# Side-chain swaps in a minibinder against a Glaciimonas HPt domain

The target is a histidine-containing phosphotransfer (HPt) domain protein from Glaciimonas. Its site is a largely helical surface that mixes nonpolar side chains with polar and charged ones.

Target sequence: MNQANSYIYIDPLVLFNATGGDIESFRSLSHTFLEIAPPMFERLKTAILVGDAKLIGREIHSFRGTTALVGAIQLTSSLVELEQLVQDQGVSYLAQHIGKLWLLFCLVTQEVKDSIMYFQGDLG

Starting binder, 65 residues: QSPYDISRKELVRTLAGWLRRLQEAVANGEDDSPETRRRIRFLKSAIRRYIEDPDELERYSDVLN

Predicted starting complex, target first:
């Protein structure tokens, strides 16, 4: 309970509860997030920079499912907003959002790392 | 369930997406390491554990086989 209150950019209880409260599964999936999510961000960034609307849509959909799994509400909401911008204004206005997305992603990533250490047996 | 919780169906869908990305990386020759193959085996096991009905199992059979 107190561990969830220490986090600003993620909610580790989302994944923990989804695993049925299995600490080993929580840790393994959190480690997998740390390996999988950075390439997802880079693919989205590249898609935005080249202006490939189909690829942007695919990468946003995949990435927001991944960020939602770790309870990254702020980052997930930003991706939903980016999806709306593509629909409303096309791909030309997306590049200016990359910096904010990167900052949020870095903060999310750090807190996932922190949660793995904390859930590993309260070694804090 | 709150709007910020994820369901087991959403968990399975996300993990299947992760599995597909790793399998594609191996198939394309981009990442064929023991670590990547271990992640693939782990994800298959996890997905099978969380699947609750036969329709889900059939839906994801292409990545699980």
């Amino acid at each position: 309970m107190n561990q969830a209150n220490s986090y600003i950019y993620i909610d580790p209880l989302v994944l923990f509860n989804a695993t049925g409260g299995d600490i080993e599964s929580f840790r393994s999936l959190s480690h997998t997030f740390l390996e999988i999510a950075p390439p997802m961000f880079e693919r989205l960034k590249t898609a935005i920079l080249v202006g490939d609307a189909k690829l942007i849509g695919r990468e946003i959909h995949s990435f927001r499912g991944t960020t939602a799994l770790v309870g990254a509400i702020q980052l997930t909401s930003s991706l939903v907003e980016l999806e709306q911008l593509v629909q409303d204004q096309g791909v030309s206005y997306l590049a200016q959002h990359i910096g904010k997305l990167w900052l949020l992603f870095c903060l999310v990533t750090q807190e996932v790392k922190d949660s793995i250490m904390y859930f590993q047996g309260d070694l804090g | 369930q709150s709007p910020y919780d994820i369901s087991r169906k959403e968990l399975v869908r996300t993990l299947a997406g992760w599995l597909r990305r790793l399998q594609e990386a191996v198939a394309n020759g981009e990442d064929d390491s023991p670590e990547t193959r271990r992640r693939i085996r782990f994800l298959k096991s996890a997905i099978r554990r969380y699947i609750e009905d036969p329709d889900e199992l059939e839906r994801y059979s292409d990545v699980l086989n």

All structures and binding effects here are computed, not measured in a laboratory. Each mutant is compared with the parent sequence, the top-ranked design at that point, which stays in place until a mutant beats it. Swaps are always in the binder.

## Arg39His

Is Arg39His likely to reinforce the interaction? No, it is predicted to undermine it. Arg39, in the binder's second helix, lies against target His31 and forms a salt bridge with target Glu35. Histidine keeps both neighbours and hydrogen-bonds to target Thr32, but the bridge goes, and binder Asp31 now sits near Glu35. Poorer charge pairing probably explains the loss.

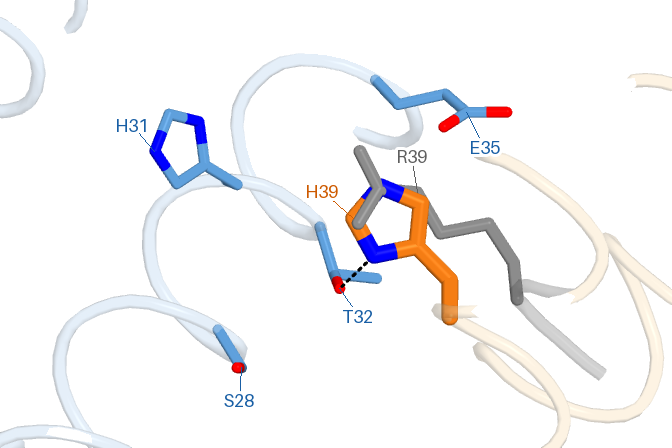
Arg39His beside target His31, Thr32 and Glu35, with the old side chain gray, the new one orange and target residues blue. Only one of the repeated predictions is pictured each time, with dashes for its possible hydrogen bonds; the description keeps to bonds found in a majority of the models.

## Ile6Asn

What consequence does Ile6Asn have for binding? Predicted binding becomes much weaker. Ile6, in the loop before the binder's first helix, covers target Val14, Ala68 and Leu69. The mutant cannot be placed reliably, but a polar amide plausibly suits this greasy patch poorly.

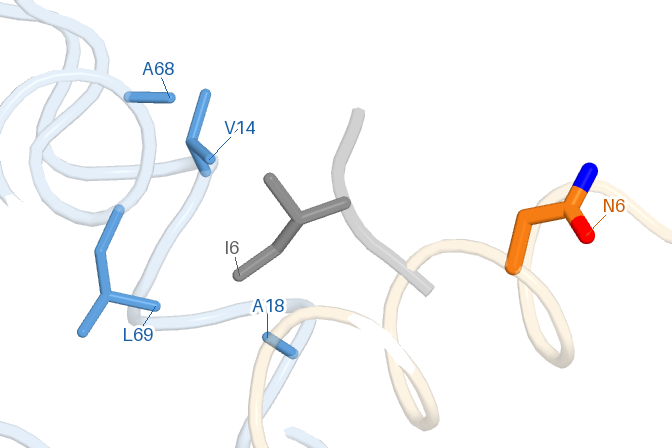
Ile6Asn, overlaid on the parent's pose, near target Val14, Ala68 and Leu69.

## Tyr4Ile, Trp18Asn, Leu22Met and Phe42Asp

If built, would a mutant with these four swaps beat the parent sequence? Probably not; it is predicted to fall far short, with no dependable binding position. In the parent, Tyr4 meets target Ile73, Leu22 meets Ile36, and Phe42 meets Ser28 and Leu29. Trp18, in the first helix, rests against target Thr32, Phe33, Ile36, Thr66 and Leu69, and hydrogen-bonds to Thr66. Trading large rings for small polar groups could be costly, though no swap is isolated.

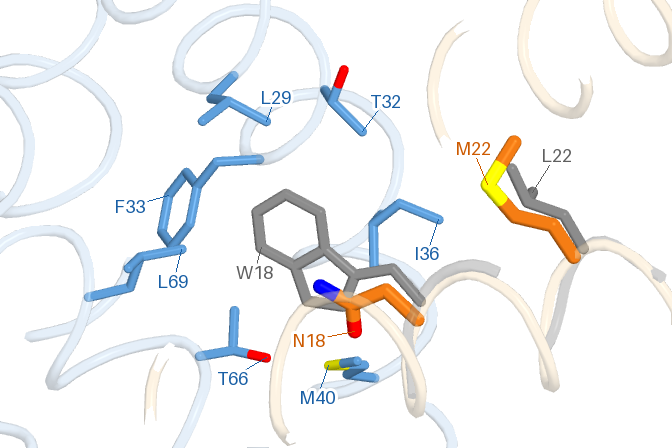
Trp18Asn and Leu22Met, overlaid on the parent's pose, near target Phe33, Ile36, Thr66 and Leu69.

## Leu15Ala, Glu30Asp, Arg39Ala and Tyr50Arg

Does this mutant hold the target more tightly? Seemingly not; its modelled grip loosens greatly and its placement is uncertain. The swaps remove Leu15 from target Leu29, Arg39 from its salt bridge, and Tyr50 from target Thr19 and a hydrogen bond with Ser25. Glu30, in a loop, has no lasting contact to lose. The blame cannot be divided.

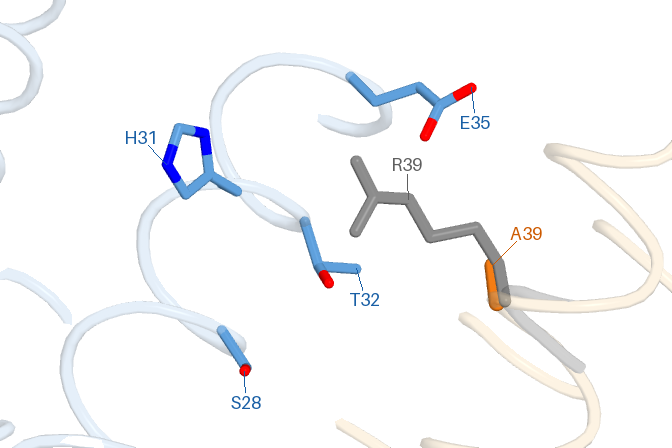
Arg39Ala, overlaid on the parent's pose, near target His31, Thr32 and Glu35.

## Ile6Thr

Should Ile6Thr be considered a downgrade? Yes, a large predicted one, with no trustworthy arrangement of the complex. Threonine is branched like isoleucine but smaller and carries a hydroxyl. Together with asparagine, it suggests that the patch around target Leu69 disfavors polarity.

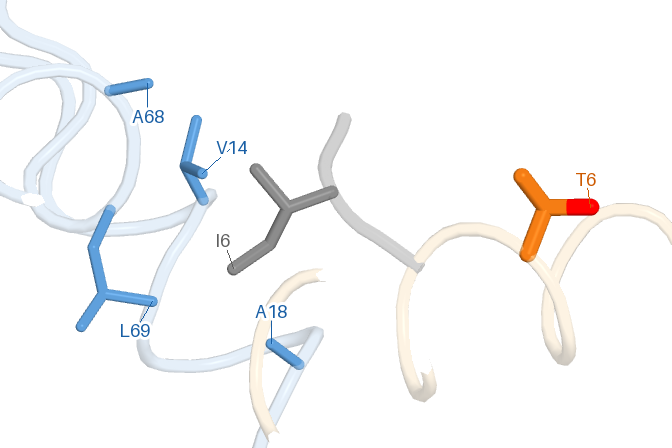
Ile6Thr, overlaid on the parent's pose, near target Val14, Ala68 and Leu69.

## Ile6Phe, Leu11Gln, Trp18Phe and Leu43Ile

Tighter or looser binding after these swaps? Much looser in the prediction, which settles on no convincing complex. Position 6 grows bulkier, glutamine replaces the leucine against target Ala18 and Leu69, and position 18 loses the ring nitrogen able to bond to target Thr66. Leu43 only grazes target Leu29 and Thr32 beforehand. Any of these changes could contribute.

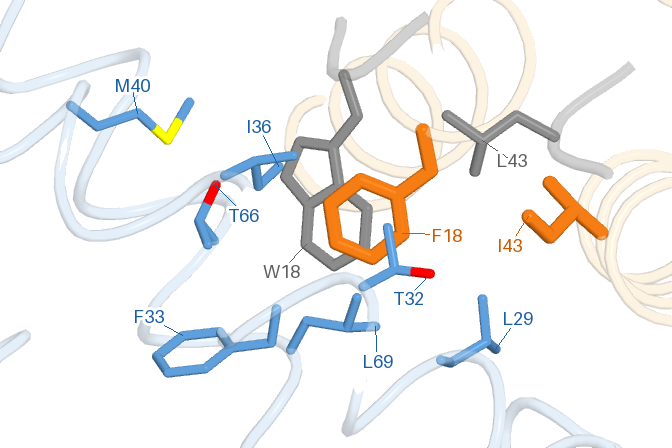
Trp18Phe and Leu43Ile near target Leu29, Thr32, Phe33 and Thr66.

## Ile6Tyr

Is Ile6Tyr likely to strengthen the interaction? No, it likely weakens it. Tyrosine makes no stable contact where isoleucine covers the nonpolar patch, and binder Tyr4 leaves target Ile73, although binder Thr14 reaches Leu69. The ring may be too bulky to seat the loop.

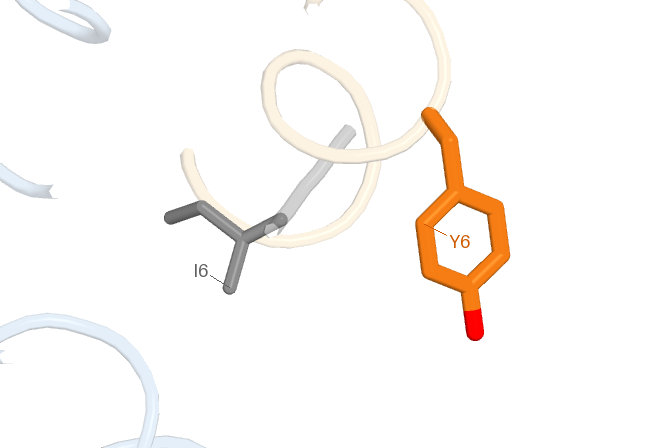
Ile6Tyr, with the old binder overlaid on the new pose and no target residue close enough to draw.

## Leu11Met

What does Leu11Met do to binding? Computed binding becomes weaker. Leu11, in the first helix, spans target Ala18 and Leu69. Methionine keeps only Leu69, while binder Thr14 picks up target Gly65. A flexible, unbranched chain seems to fill this space less well.

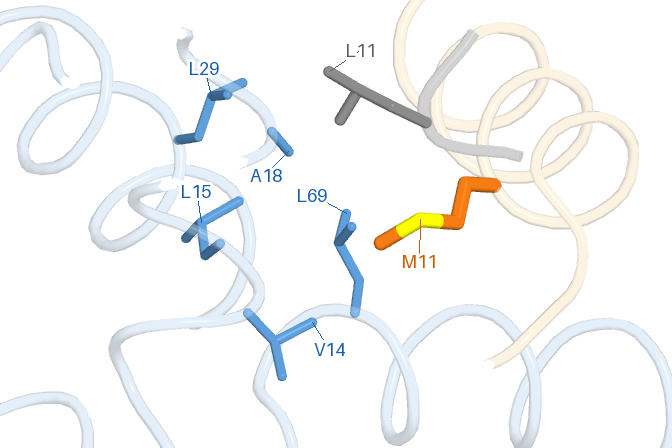
Leu11Met near target Ala18, Leu29 and Leu69.

## Tyr4Val, Leu11Met, Arg39Ile and Arg49Trp

Would this combination outperform the parent sequence? Probably not; it is expected to trail far behind, and its docking is unresolved. It includes the unfavorable Leu11Met, shrinks the residue at target Ile73, and removes the arginines that bond to target Glu35 and Ser25. These losses may add up.

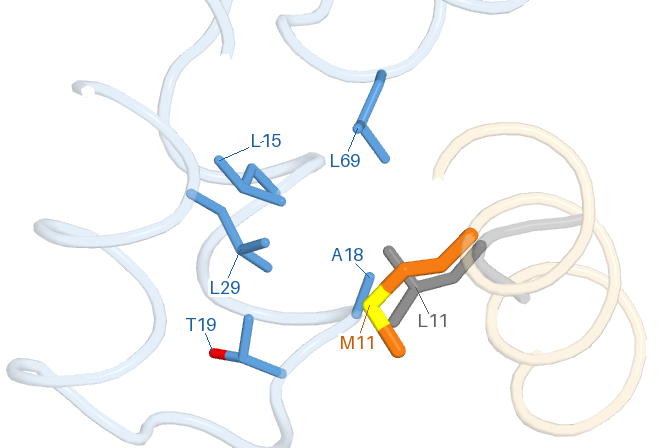
Leu11Met, overlaid on the parent's pose, near target Ala18, Leu29 and Leu69.

## Leu15Phe

Does the Leu15Phe mutant grip more firmly? Seemingly not; its predicted hold slackens sharply. Leu15, in the first helix, touches target Leu29, whereas phenylalanine meets Leu69 instead. Binder Thr14 also reaches Leu69, and Ile6 loses target Val14. The larger ring appears to disturb the surrounding fit.

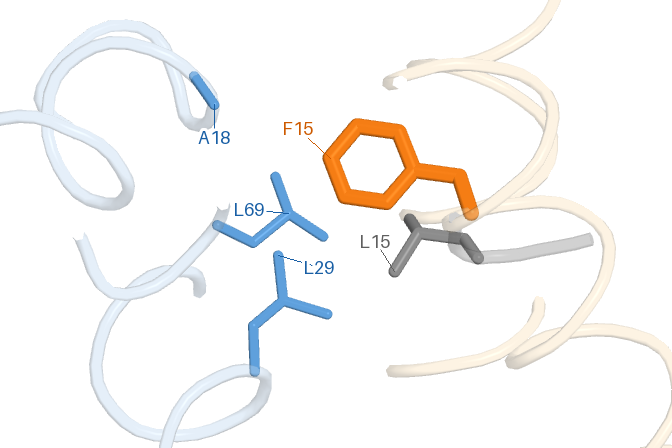
Leu15Phe near target Ala18, Leu29 and Leu69.

## Arg8Trp

Is Arg8Trp a step down from the parent sequence? Yes, a large one by prediction. Arg8, early in the first helix, just brushes target Ala18. Tryptophan finds no steady partner, while binder Phe42 gains target Ser25. These small contact changes do not explain the drop.

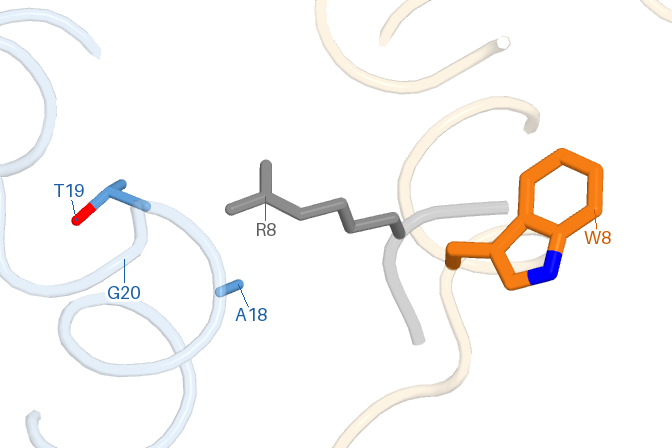
Arg8Trp near target Ala18, Thr19 and Gly20.

## Ile6Leu, Leu15Tyr, Arg21Glu and Leu43Glu

Tighter or looser with this set? Far looser, as modelled, with no reliable placement. Positions 6 and 15 change shape at nonpolar contacts, and marginal Leu43 becomes charged. Arg21, which forms a salt bridge with target Glu59, becomes an acid that could repel it. No single cause can be assigned.

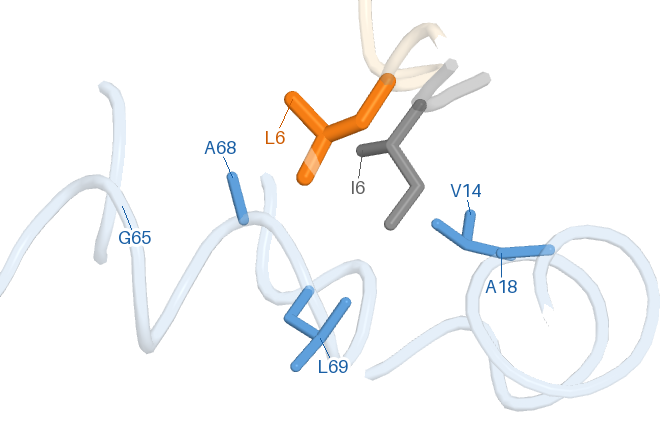
Ile6Leu, overlaid on the parent's pose, near target Val14, Ala68 and Leu69.

## Arg21Met

Is Arg21Met likely to reinforce the interaction? Yes, it is predicted to. Arg21, in the first helix, touches target Met40 and bonds to Glu59 and Ser62, but sits near the like-charged Arg43. Methionine gives up those bonds and nestles against target Ile36, Pro39, Met40 and Arg43. Broader nonpolar contact and relief from repulsion apparently outweigh a salt bridge. This mutant becomes the parent sequence.

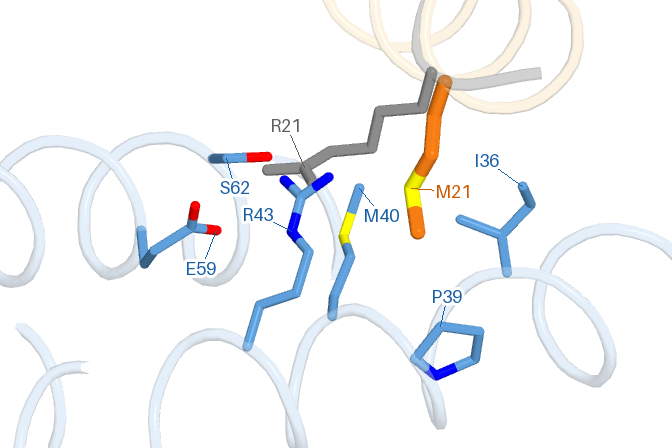
Arg21Met among target Ile36, Pro39, Met40, Arg43, Glu59 and Ser62.

## Ile6Val, Met21Leu, Arg39Met and Phe42Trp

What consequence do these swaps have? Predicted binding becomes much weaker. Val6 loses target Ala68, Leu21 retains only Met40, and Met39 loses His31 and offers Glu35 no positive charge. Trp42 keeps phenylalanine's partners, target Ser28 and Leu29. Contact thins in several places, so no swap alone takes the blame.

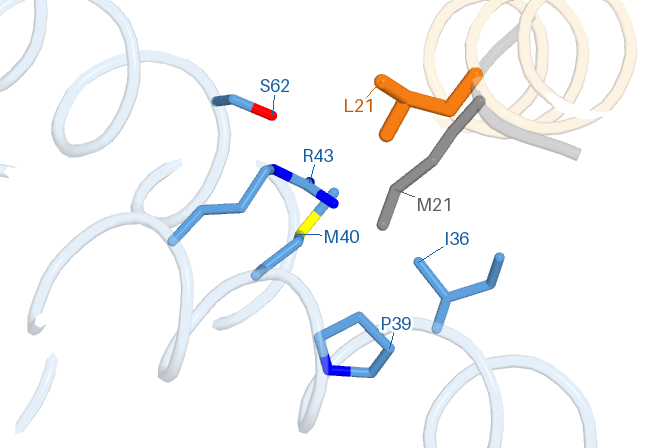
Met21Leu near target Ile36, Pro39, Met40 and Arg43.

## Leu11Trp

Would a Leu11Trp mutant beat the parent sequence? Probably not; it is expected to fall short. Tryptophan keeps target Ala18 and Leu69, and binder Tyr50 gains a hydrogen bond to the Ala18 backbone. The contacts do not account for the loss, though the methionine result also suggests a preference for leucine's shape.

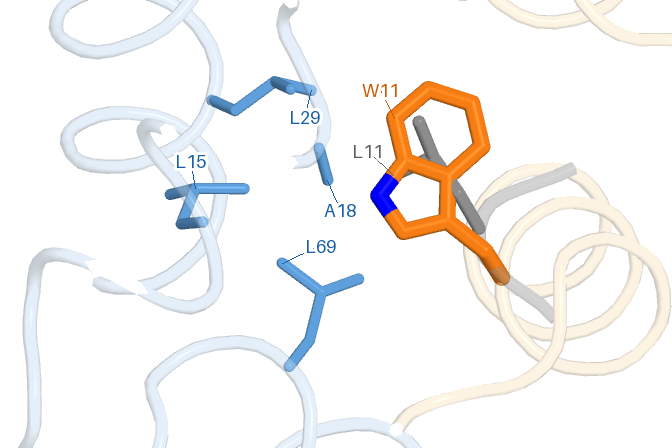
Leu11Trp near target Ala18, Leu29 and Leu69.

## Leu15Ala

Does the Leu15Ala mutant hold on more tightly? Seemingly not; its computed grip loosens. Alanine loses leucine's contact with target Leu29 and makes no other. Since phenylalanine also fares poorly, this position appears to need a medium-sized side chain.

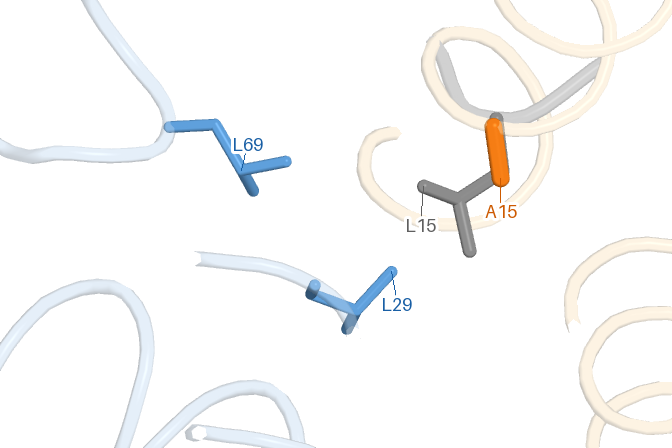
Leu15Ala near target Leu29 and Leu69.

## Ala46Phe

Should Ala46Phe count as a downgrade? No, it is a predicted upgrade. Ala46, in the second helix, has no regular target partner. Phenylalanine reaches target Thr19 and Leu29, and binder Tyr50 gains a hydrogen bond to the backbone of target Ala18. The ring probably fills unused space. This mutant, which retains Met21, becomes the parent sequence.

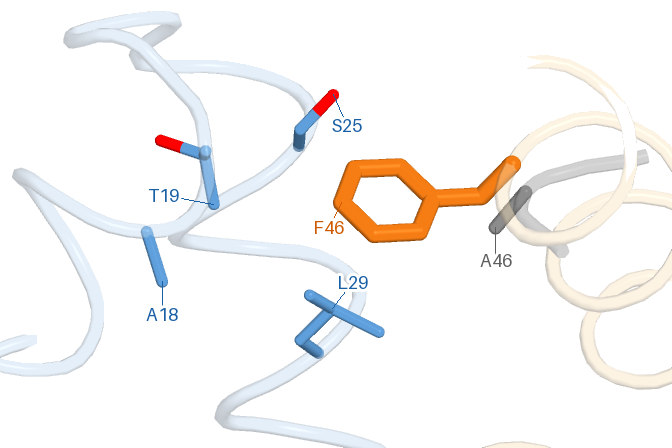
Ala46Phe near target Ala18, Thr19, Ser25 and Leu29.

## Ile6Val

Tighter or looser after Ile6Val? Neither, really; predicted binding is about the same. Valine keeps target Leu69 while losing Val14 and Ala68. Unlike the similarly shaped threonine tried in an earlier parent, it is nonpolar, which may be why it is tolerated. The parent keeps Ile6.

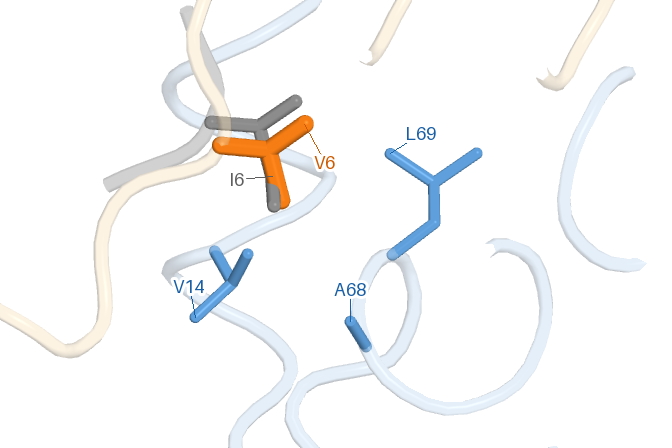
Ile6Val near target Val14, Ala68 and Leu69.

## Tyr4Asn, Ile6Val, Tyr50Arg and Val63Leu

Are these swaps likely to reinforce the interaction? Yes, binding is predicted to improve. Tyr4 by now only skims target Val14, whereas Asn4 rests on Ile73. Val6 again keeps just Leu69, and binder Thr14 gains target Gly65. Arg50 gives up tyrosine's backbone hydrogen bond and lightly brushes target Ala18 and Thr19. Position 63, in the third helix, has no steady contact either way. Ile6Val alone is neutral, and the gain cannot be credited to any one swap. All four are kept.

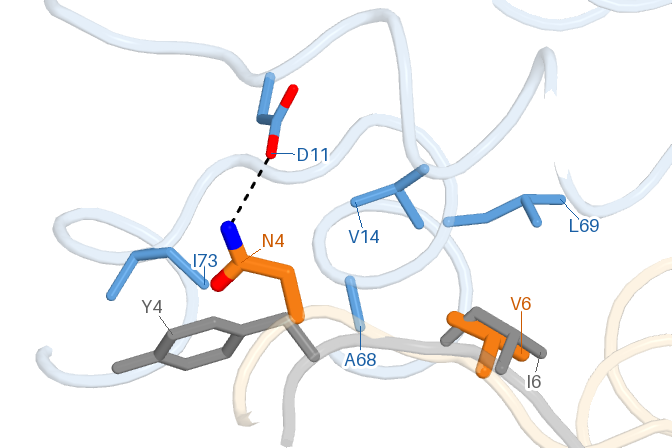
Ile6Val and Tyr4Asn near target Asp11, Val14, Ala68, Leu69 and Ile73.

## What this target wants from a binder

The last mutant is the best overall, predicted to bind far better than the starting design through a confidently modelled interface. It carries Tyr4Asn, Ile6Val, Arg21Met, Ala46Phe, Tyr50Arg and Val63Leu.

Final sequence: QSPNDVSRKELVRTLAGWLRMLQEAVANGEDDSPETRRRIRFLKSFIRRRIEDPDELERYSDLLN

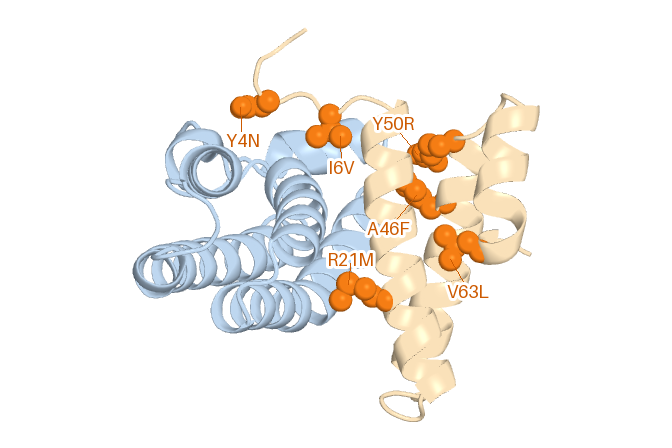
The final complex, with the target pale blue, the binder pale orange and side chains that differ from the start as orange spheres.

The predictions favor a mostly nonpolar binder face with well-matched side-chain sizes. They favor isoleucine or valine at position 6 against target Leu69, leucine at 11 against Ala18 and Leu69, and leucine at 15 against Leu29. Methionine at 21 suits the target surface from Ile36 to Arg43, and phenylalanine at 46 covers Thr19 and Leu29. Binder Trp18 sits centrally, hydrogen-bonded to target Thr66 and supported by binder Leu22 and Phe42, though none of these three is swapped alone. At position 39, arginine provides a positive partner for target Glu35.

The predictions disfavor polar residues or tyrosine at binder position 6, methionine or tryptophan at 11, alanine or phenylalanine at 15, tryptophan at 8 and histidine at 39. They also suggest keeping positive charge away from target Arg43, and adding bulk only where there is space to fill.